# Tuning an antibody against a RovC-like domain

The target is the T6SS transcription factor RovC-like DNA binding domain-containing protein, possibly just one domain of it. Its site combines helices bearing hydrophobic and charged side chains with a largely acidic loop. The binder is an antibody Fv.

Target: MPAELELDPDVDDQAPDGPDVTPYDEAHFVTYLRLLDAKADGAHWTEVARIVLHRDPDREEARTRRCFESHMVRAQWMTKRGYRRLLEQSVEQARRPRS

Starting design: VH: QVQLVQSGAEVKKPGASVKVSCKASGYTFLYSEMHWVRQAPGQGLEWMGRIYPFIGNTKYAPRLQDRVTMTRDTSTSTVYMELSSLRSEDTAVYYCARLKHIPKGYWGQGTTVTVSS VL: DVVMTQSPLSLPVTLGQPASISCKSSQSLVRGSGYSSLNWFQQRPGQSPRRLIYEASKRDSGVPDRFSGSGSGTDFTLKISRVEAEDVGVYYCMQNAHSPLTFGQGTRLEIK

Structure prediction before any mutation:
Amino acid sequence: MPAELELDPDVDDQAPDGPDVTPYDEAHFVTYLRLLDAKADGAHWTEVARIVLHRDPDREEARTRRCFESHMVRAQWMTKRGYRRLLEQSVEQARRPRS
Amino acid sequence: QVQLVQSGAEVKKPGASVKVSCKASGYTFLYSEMHWVRQAPGQGLEWMGRIYPFIGNTKYAPRLQDRVTMTRDTSTSTVYMELSSLRSEDTAVYYCARLKHIPKGYWGQGTTVTVSS
Amino acid sequence: DVVMTQSPLSLPVTLGQPASISCKSSQSLVRGSGYSSLNWFQQRPGQSPRRLIYEASKRDSGVPDRFSGSGSGTDFTLKISRVEAEDVGVYYCMQNAHSPLTFGQGTRLEIK
């Protein structure tokens, strides 16, 4: 059974950049989906950072930009590999009997 | 082009249940949460809850949480709202909506549910 | 629940003149970004609502620039610089900073 996900968790300055899905990724997959949803409709990165990441690009532009870019790169990576693996893991857990 | 197409009007008796569908197209269904909002005749808007289609996670308005259930079918890009133990006060137009999407929100055409004895 | 209070509830306006609608929330709507999670919707007669404004002041794609939103925290305003016939309808504010999401009572705009 998949763990209940926090829909609006705190966001670090940098997303993971390694080849494996991490516990941080699992806690933030809703954040990643919201980033992709906004990108698909052409939202400006400053608006996305404010609304999805709750960061202020007007006050801390460089830090906010790094946060946005790393999380967007990670979100895109997740669509190619990570979400399929995470979905597979969730299905496997849901089918297992408890001992 | 984004479209949210809802099922047709329903007439129900008190105590019955109703299940309204909302078929989404023109965007990645799994990425966006879907909200349900209702409007009784001549009255304002009431938020009922939302579902996140990817994992099926839901949040309901406390006033309705004992009677409302939201589900989805990812293979048909469709969300459902079911309201049980219907009362005359539940007579309303029921809308699905992408309330939090940027840069533009979207609403379904509405589904009229009439509860009469 | 956060209570959203609109005023006026009825707003007759002469065509071409400005209109202003107030919305007050019972709690602050400020988020971590410093912006307020306040939205404005328009519902024309017989139609579904549509979003006009999000984040207190950002216009939705395709919304005319005669619509503007302002305010922060608990006090918000929607302005229409020059009312047109197509603007007839009911206007709602909504907050999405706190659960459950809540709407104002609505302001009916009519051409007199």

HC and LC mark the binder's heavy and light chains, and unprefixed residues belong to the target. Numbering is sequential along each chain. All structures and binding effects are computed, not measured. Each mutant is built on and compared with the reference, the best design so far.

## 1. LC G32H

LC G32, in CDR-L1, only grazes H54. Is histidine here a good or bad idea for binding?

Result: A bad idea; predicted binding drops. No reliable pose emerges, so contacts cannot say why.

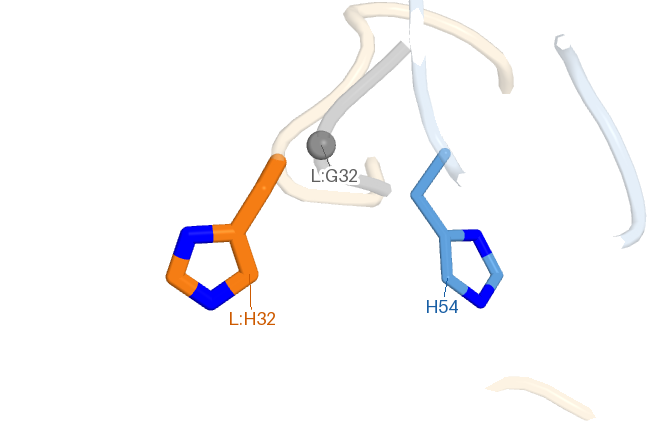
LC G32H near H54, overlaid on the reference pose, with the old side chain gray, the new one orange and target residues blue. Here and below, any dashes link polar atoms that lie close in one sampled model; only those that persist from model to model count as bonds in the text.

## 2. HC K100R/LC A97K

HC K100, in CDR-H3, lies near the like-charged R34, while LC A97, in CDR-L3, has no stable contact. Is this mutant a stronger or weaker binder?

Result: Stronger, by prediction, and it becomes the reference. The pose shifts, but HC R100 finds no steady partner and LC K97 merely brushes E6. Neither swap can be credited alone.

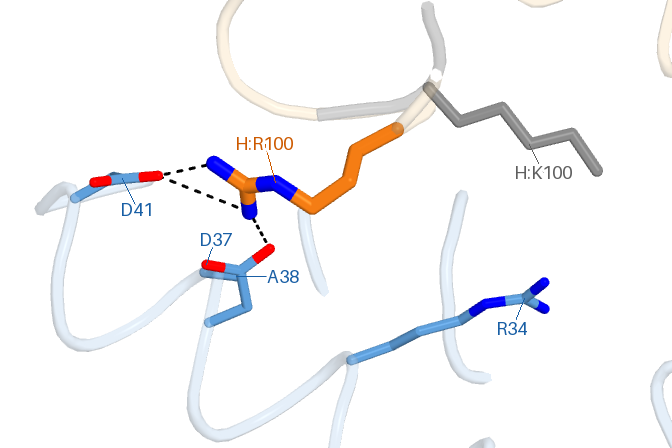
HC K100R with R34, D37, A38 and D41.

## 3. HC R100S

HC R100 has no lasting hold on the target. Is serine better, worse or the same?

Result: Far worse in the model, with no dependable pose. Arginine may supply charge or loop support that its direct contacts do not reveal.

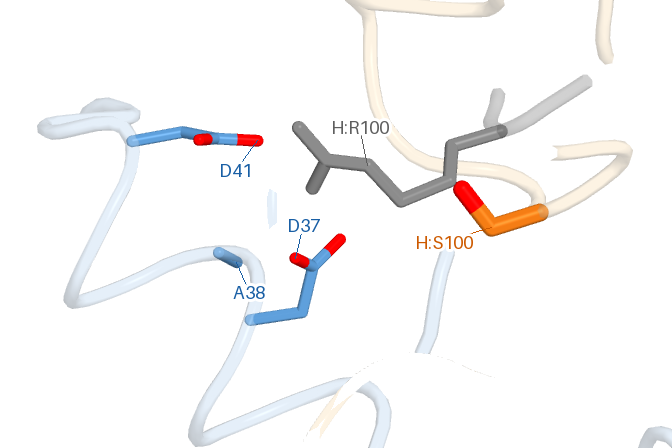
HC R100S with D37, A38 and D41.

## 4. HC I55F/R100K

HC I55, in CDR-H2, rests against M1 and F29, and HC R100 lacks a steady partner. Are these swaps a good or bad idea?

Result: Neither, really. Predicted binding holds steady, and the reference stays. HC F55 additionally reaches Y83, while HC K100 sits near positive R34. The effects may be small or may cancel.

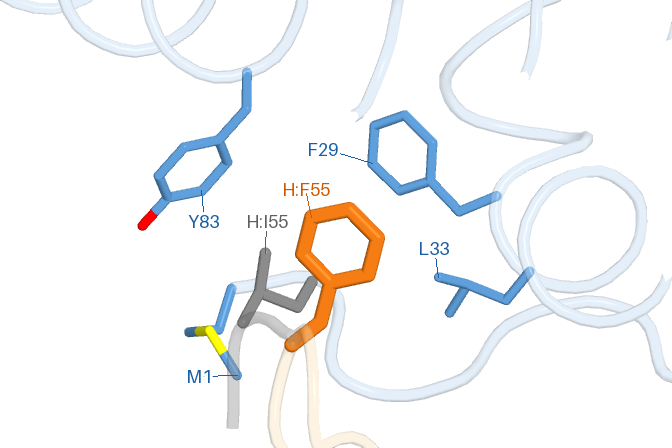
HC I55F with M1, F29, L33 and Y83.

## 5. LC Y35E

LC Y35, in CDR-L1, leans on R50. Does glutamate make a stronger or weaker binder?

Result: Neither; it is predicted to bind equivalently and is not kept. LC E35 hardly reaches R50 despite their opposite charges, and HC E33 loses its salt bridge with R34. The ring seems dispensable here.

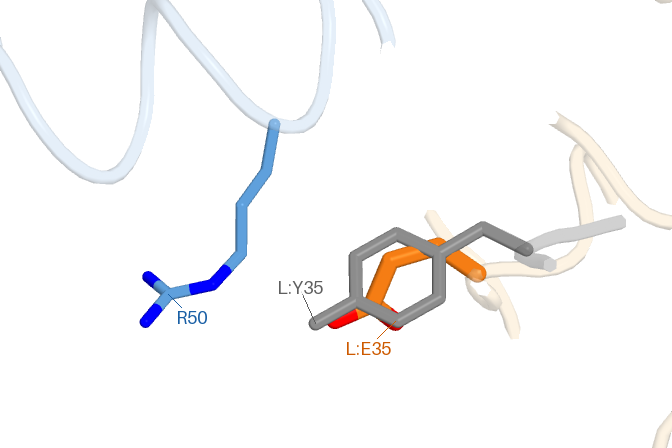
LC Y35E with R50.

## 6. HC S32Y/LC H98K

HC S32, in CDR-H1, hydrogen-bonds to D37, while LC H98, in CDR-L3, has no consistent contact. Is the mutant better, worse or the same?

Result: Far worse, as computed, with no trustworthy pose. Tyrosine might crowd the helix around D37, but either swap could be responsible.

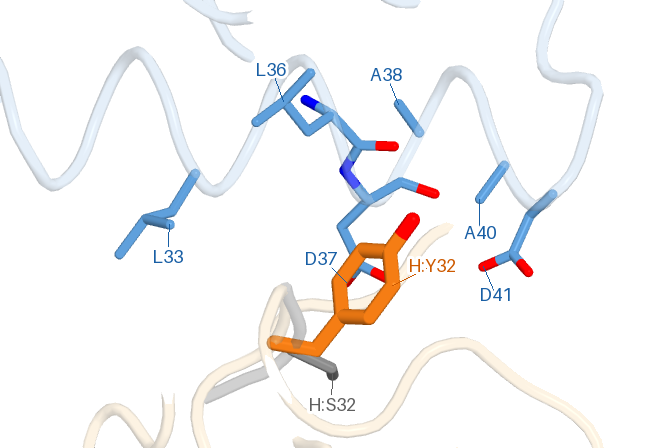
HC S32Y overlaid on the reference pose, with L33, L36, D37 and D41.

## 7. LC H98Y

LC H98 makes no regular contact with the target. Is tyrosine a good or bad idea?

Result: A good idea; predicted affinity rises, and this becomes the reference. LC Y98 settles against A3 and L5. Its larger ring probably covers nonpolar surface on the target's N-terminal loop.

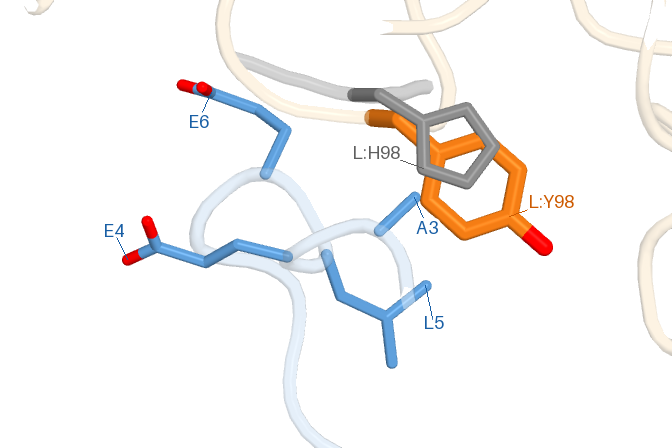
LC H98Y with A3, E4, L5 and E6.

## 8. LC K97V

The backbone of LC K97 now hydrogen-bonds to that of E6. Does valine give a stronger or weaker binder?

Result: Neither; modelled binding is equivalent, so the reference stands. The backbone bond survives, and LC L101 gains contact with E6. Lysine's charge appears unnecessary for this main-chain pairing.

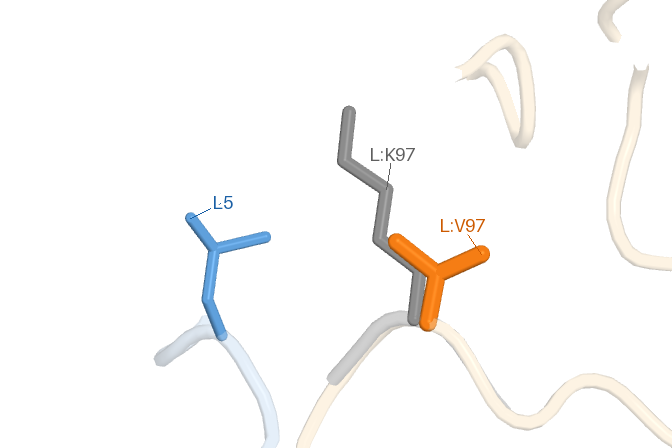
LC K97V with L5.

## 9. HC R100K/H101G

HC R100 now forms a salt bridge with D8 and lies against the like-charged R34. HC H101 presses on and hydrogen-bonds to D37 and D41. Is the mutant better, worse or the same?

Result: Worse, by prediction. HC K100 stays near R34 without the D8 bridge, and HC G101 holds nothing. Both losses plausibly matter, but their shares are unknown.

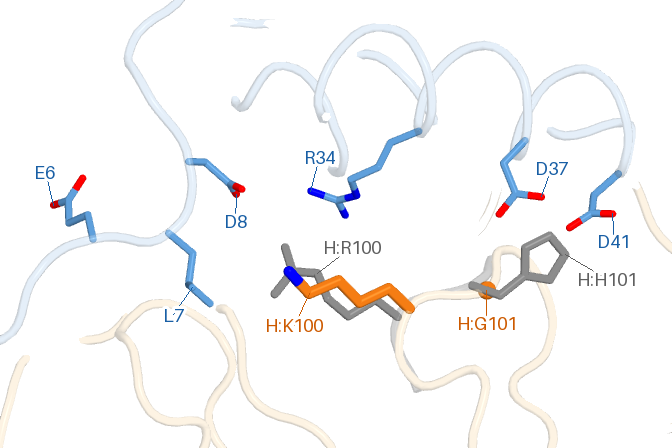
HC R100K/H101G with D8, R34, D37 and D41.

## 10. LC Y54N/Y98W

Framework residue LC Y54 rests on I51, and LC Y98 on A3 and L5. Is this pair a good or bad idea?

Result: A bad idea; computed binding drops. LC W98 keeps those partners and adds E4, while LC N54 scarcely meets I51. Lost hydrophobic cover on I51 is a plausible cause, though tryptophan is not tested alone.

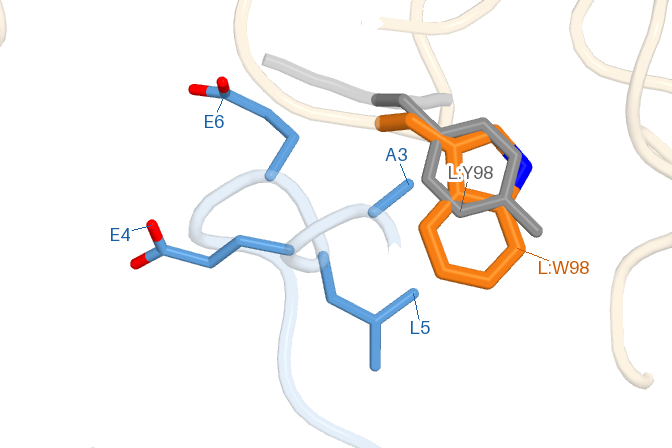
LC Y98W with A3, E4, L5 and E6.

## 11. HC E33D

HC E33, in CDR-H1, sits near the similarly negative E6. Does the shorter aspartate make a stronger or weaker binder?

Result: A weaker one in the model. HC D33 has no stable contact, and leaving E6 does not explain the decline. Perhaps glutamate's length helps it approach R34, its partner in an earlier reference.

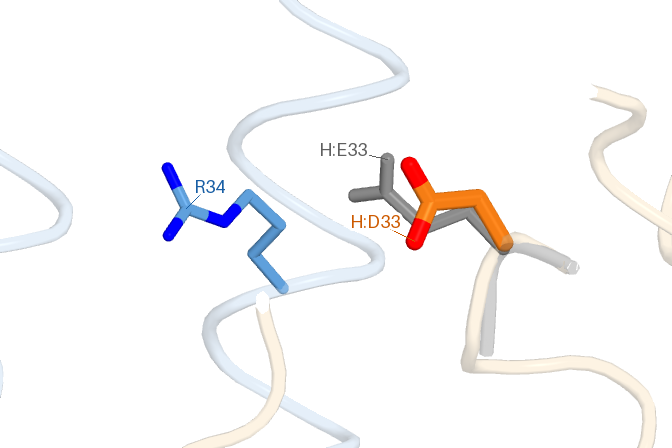
HC E33D with R34.

## 12. HC Y52D/LC G32H

HC Y52, in CDR-H2, covers V30 and L33, while LC G32 skims H54 and R59. Is the mutant better, worse or the same?

Result: Worse, as predicted. HC D52 keeps only L33, and LC H32 hydrogen-bonds to D10. HC R100 trades D8 and R34 for bridges to D37 and D41, and HC H101 bonds to R34. Placing charge on a hydrophobic patch may outweigh these gains, but LC G32H also fared poorly alone.

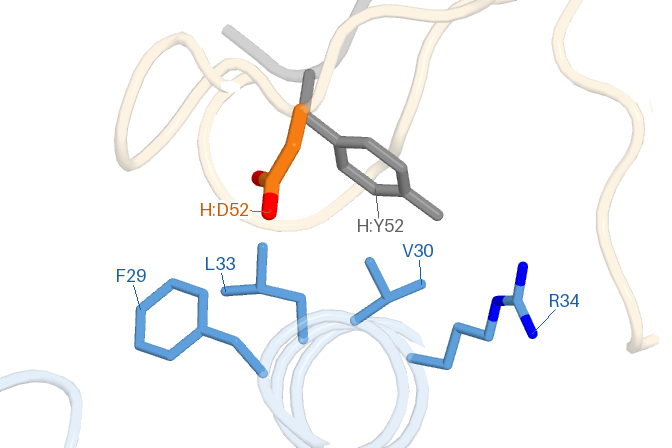
HC Y52D with F29, V30, L33 and R34.

## 13. HC Y52F/LC S33D

HC Y52 lies on V30 and L33. LC S33, in CDR-L1, touches R50 and H54 and shares a backbone hydrogen bond with H54. Good idea or bad?

Result: Bad; predicted binding falls sharply. HC F52 preserves the packing, whereas LC D33 still touches H54 but loses R50 and the backbone bond. That casts suspicion on aspartate, without excluding a role for tyrosine's hydroxyl.

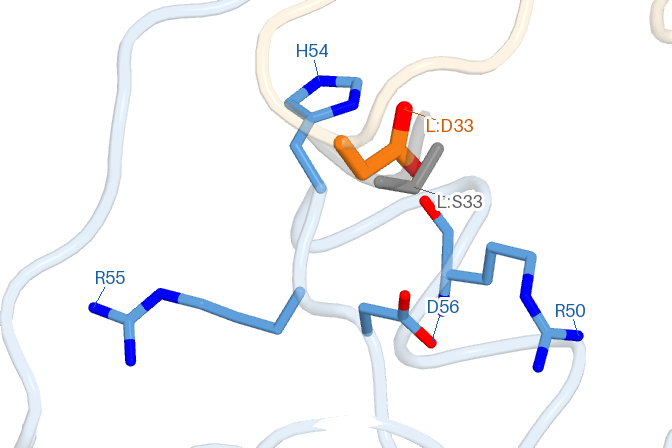
LC S33D with R50, H54, R55 and D56.

## 14. HC R100A

HC R100 bridges to D8 and lies along R34. Does alanine give a stronger or weaker binder?

Result: A far weaker one, by computation. HC A100 loses those contacts, and HC H101 no longer packs against D37. New contacts from HC R98 to D41 and LC S33 to R55 do not compensate. As with serine, the result suggests a need for a long, positive side chain among these acidic residues.

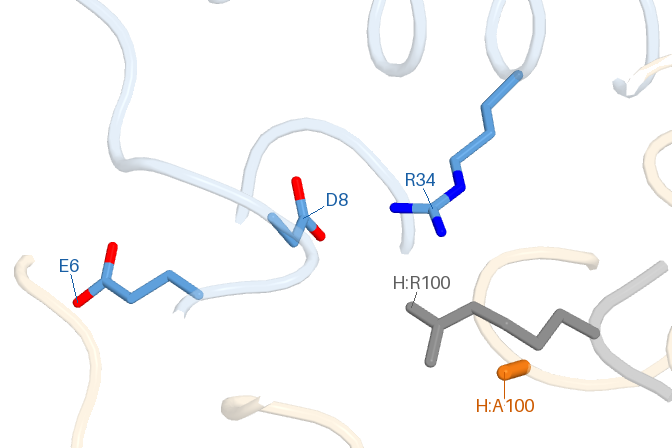
HC R100A with E6, D8 and R34.

## 15. HC P53V/LC N96R

HC P53, in CDR-H2, has no persistent contact, and LC N96, in CDR-L3, just brushes E6. Is the mutant better, worse or the same?

Result: Better in the model, making it the reference. HC V53 still has no partner, and LC R96 only grazes E6 and I51. Elsewhere, HC R98 bridges to D41, HC I102 reaches A43, and LC S33 exchanges R50 for R55. The benefit may be indirect and cannot be assigned to either swap.

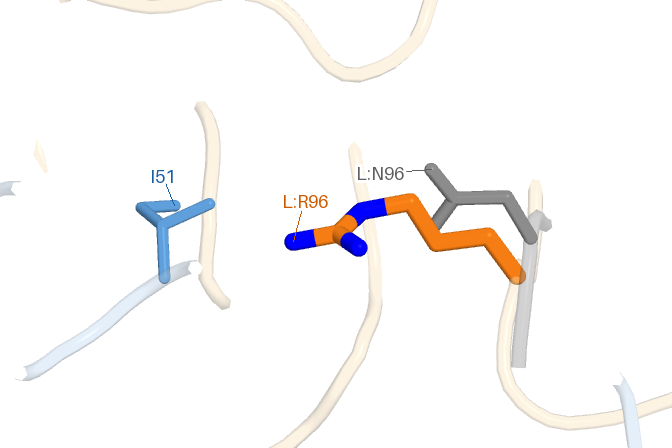
LC N96R with I51.

## 16. LC Y98H

LC Y98 sits against A3 and L5. Is returning to histidine a good or bad idea?

Result: A bad idea; expected affinity drops. LC H98 only skims L7, and the pose shifts. HC R100 gains bridges to D37 and D41, but the links from HC R50 to E6, HC Y52 to R34 and HC R98 to D41 disappear. Tyrosine seems to anchor the N-terminal loop.

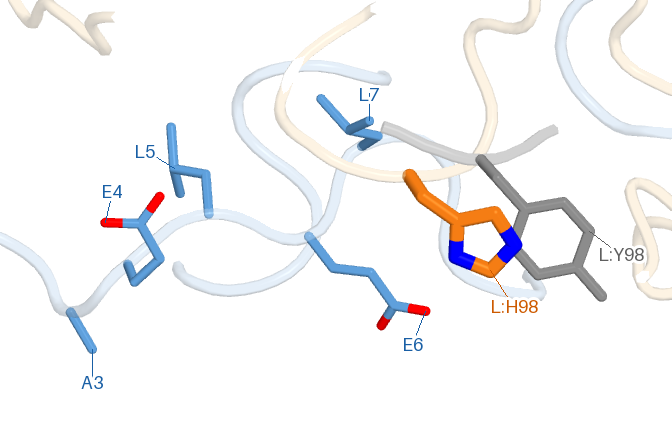
LC Y98H with A3, E4, L5, E6 and L7.

## 17. LC S37Y

LC S37, in CDR-L1, has no firm target contact. Does tyrosine make a stronger or weaker binder?

Result: A stronger one, as modelled, and it is kept. LC Y37 lies against D8 and hydrogen-bonds to it. The pose shifts: HC R100 leaves D8 for D37 and D41, HC H101 replaces HC Y52 in bonding to R34, and HC R98 releases D41. Tyrosine's reach to D8 may free HC R100 for the helix.

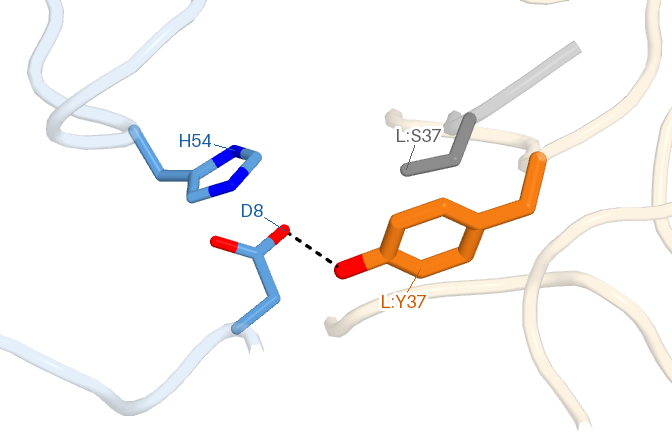
LC S37Y with D8 and H54.

## What this target wants

The best design carries HC P53V/K100R and LC S37Y/N96R/A97K/H98Y. It is predicted to bind far better than the start, with a confidently modelled interface.

Final design: VH: QVQLVQSGAEVKKPGASVKVSCKASGYTFLYSEMHWVRQAPGQGLEWMGRIYVFIGNTKYAPRLQDRVTMTRDTSTSTVYMELSSLRSEDTAVYYCARLRHIPKGYWGQGTTVTVSS VL: DVVMTQSPLSLPVTLGQPASISCKSSQSLVRGSGYSYLNWFQQRPGQSPRRLIYEASKRDSGVPDRFSGSGSGTDFTLKISRVEAEDVGVYYCMQRKYSPLTFGQGTRLEIK

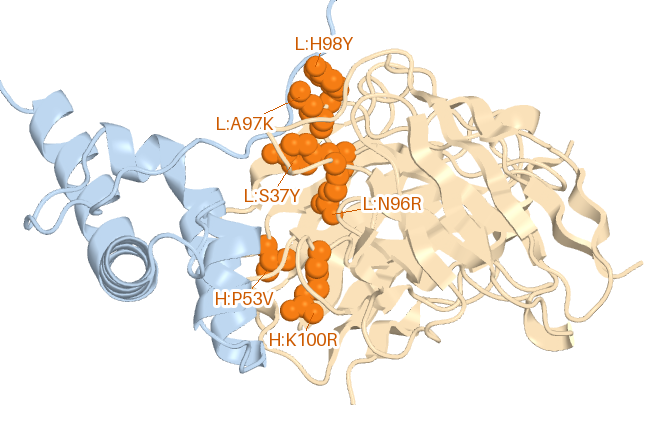
The final complex, with the target pale blue, the binder pale orange and side chains changed from the start as orange spheres.

The predictions favor positive charge facing the acidic surfaces. HC R100 pairs with D37 and D41, HC R98 with D37, and LC R31 with D8 and D10, although only the first of these is tested. HC E33 answers the positive R34, and glutamate is preferred there over aspartate.

They also favor tyrosines along the N-terminal loop: LC Y98 on A3 and L5, and LC Y37 on D8. LC K97 and LC S99 hold that loop through backbone bonds, and valine is tolerated at LC 97. Aromatic and aliphatic side chains cover the helices, with HC Y52, HC F54 and HC I55 over F29, V30 and L33, and HC I102 on A38 and I51.

The predictions argue against serine or alanine at HC 100 and histidine at LC 98 or LC 32. Paired swaps add less certain cautions: avoid bulk at HC 32, aspartate at HC 52 or LC 33, and removing the rings of HC H101 or LC Y54.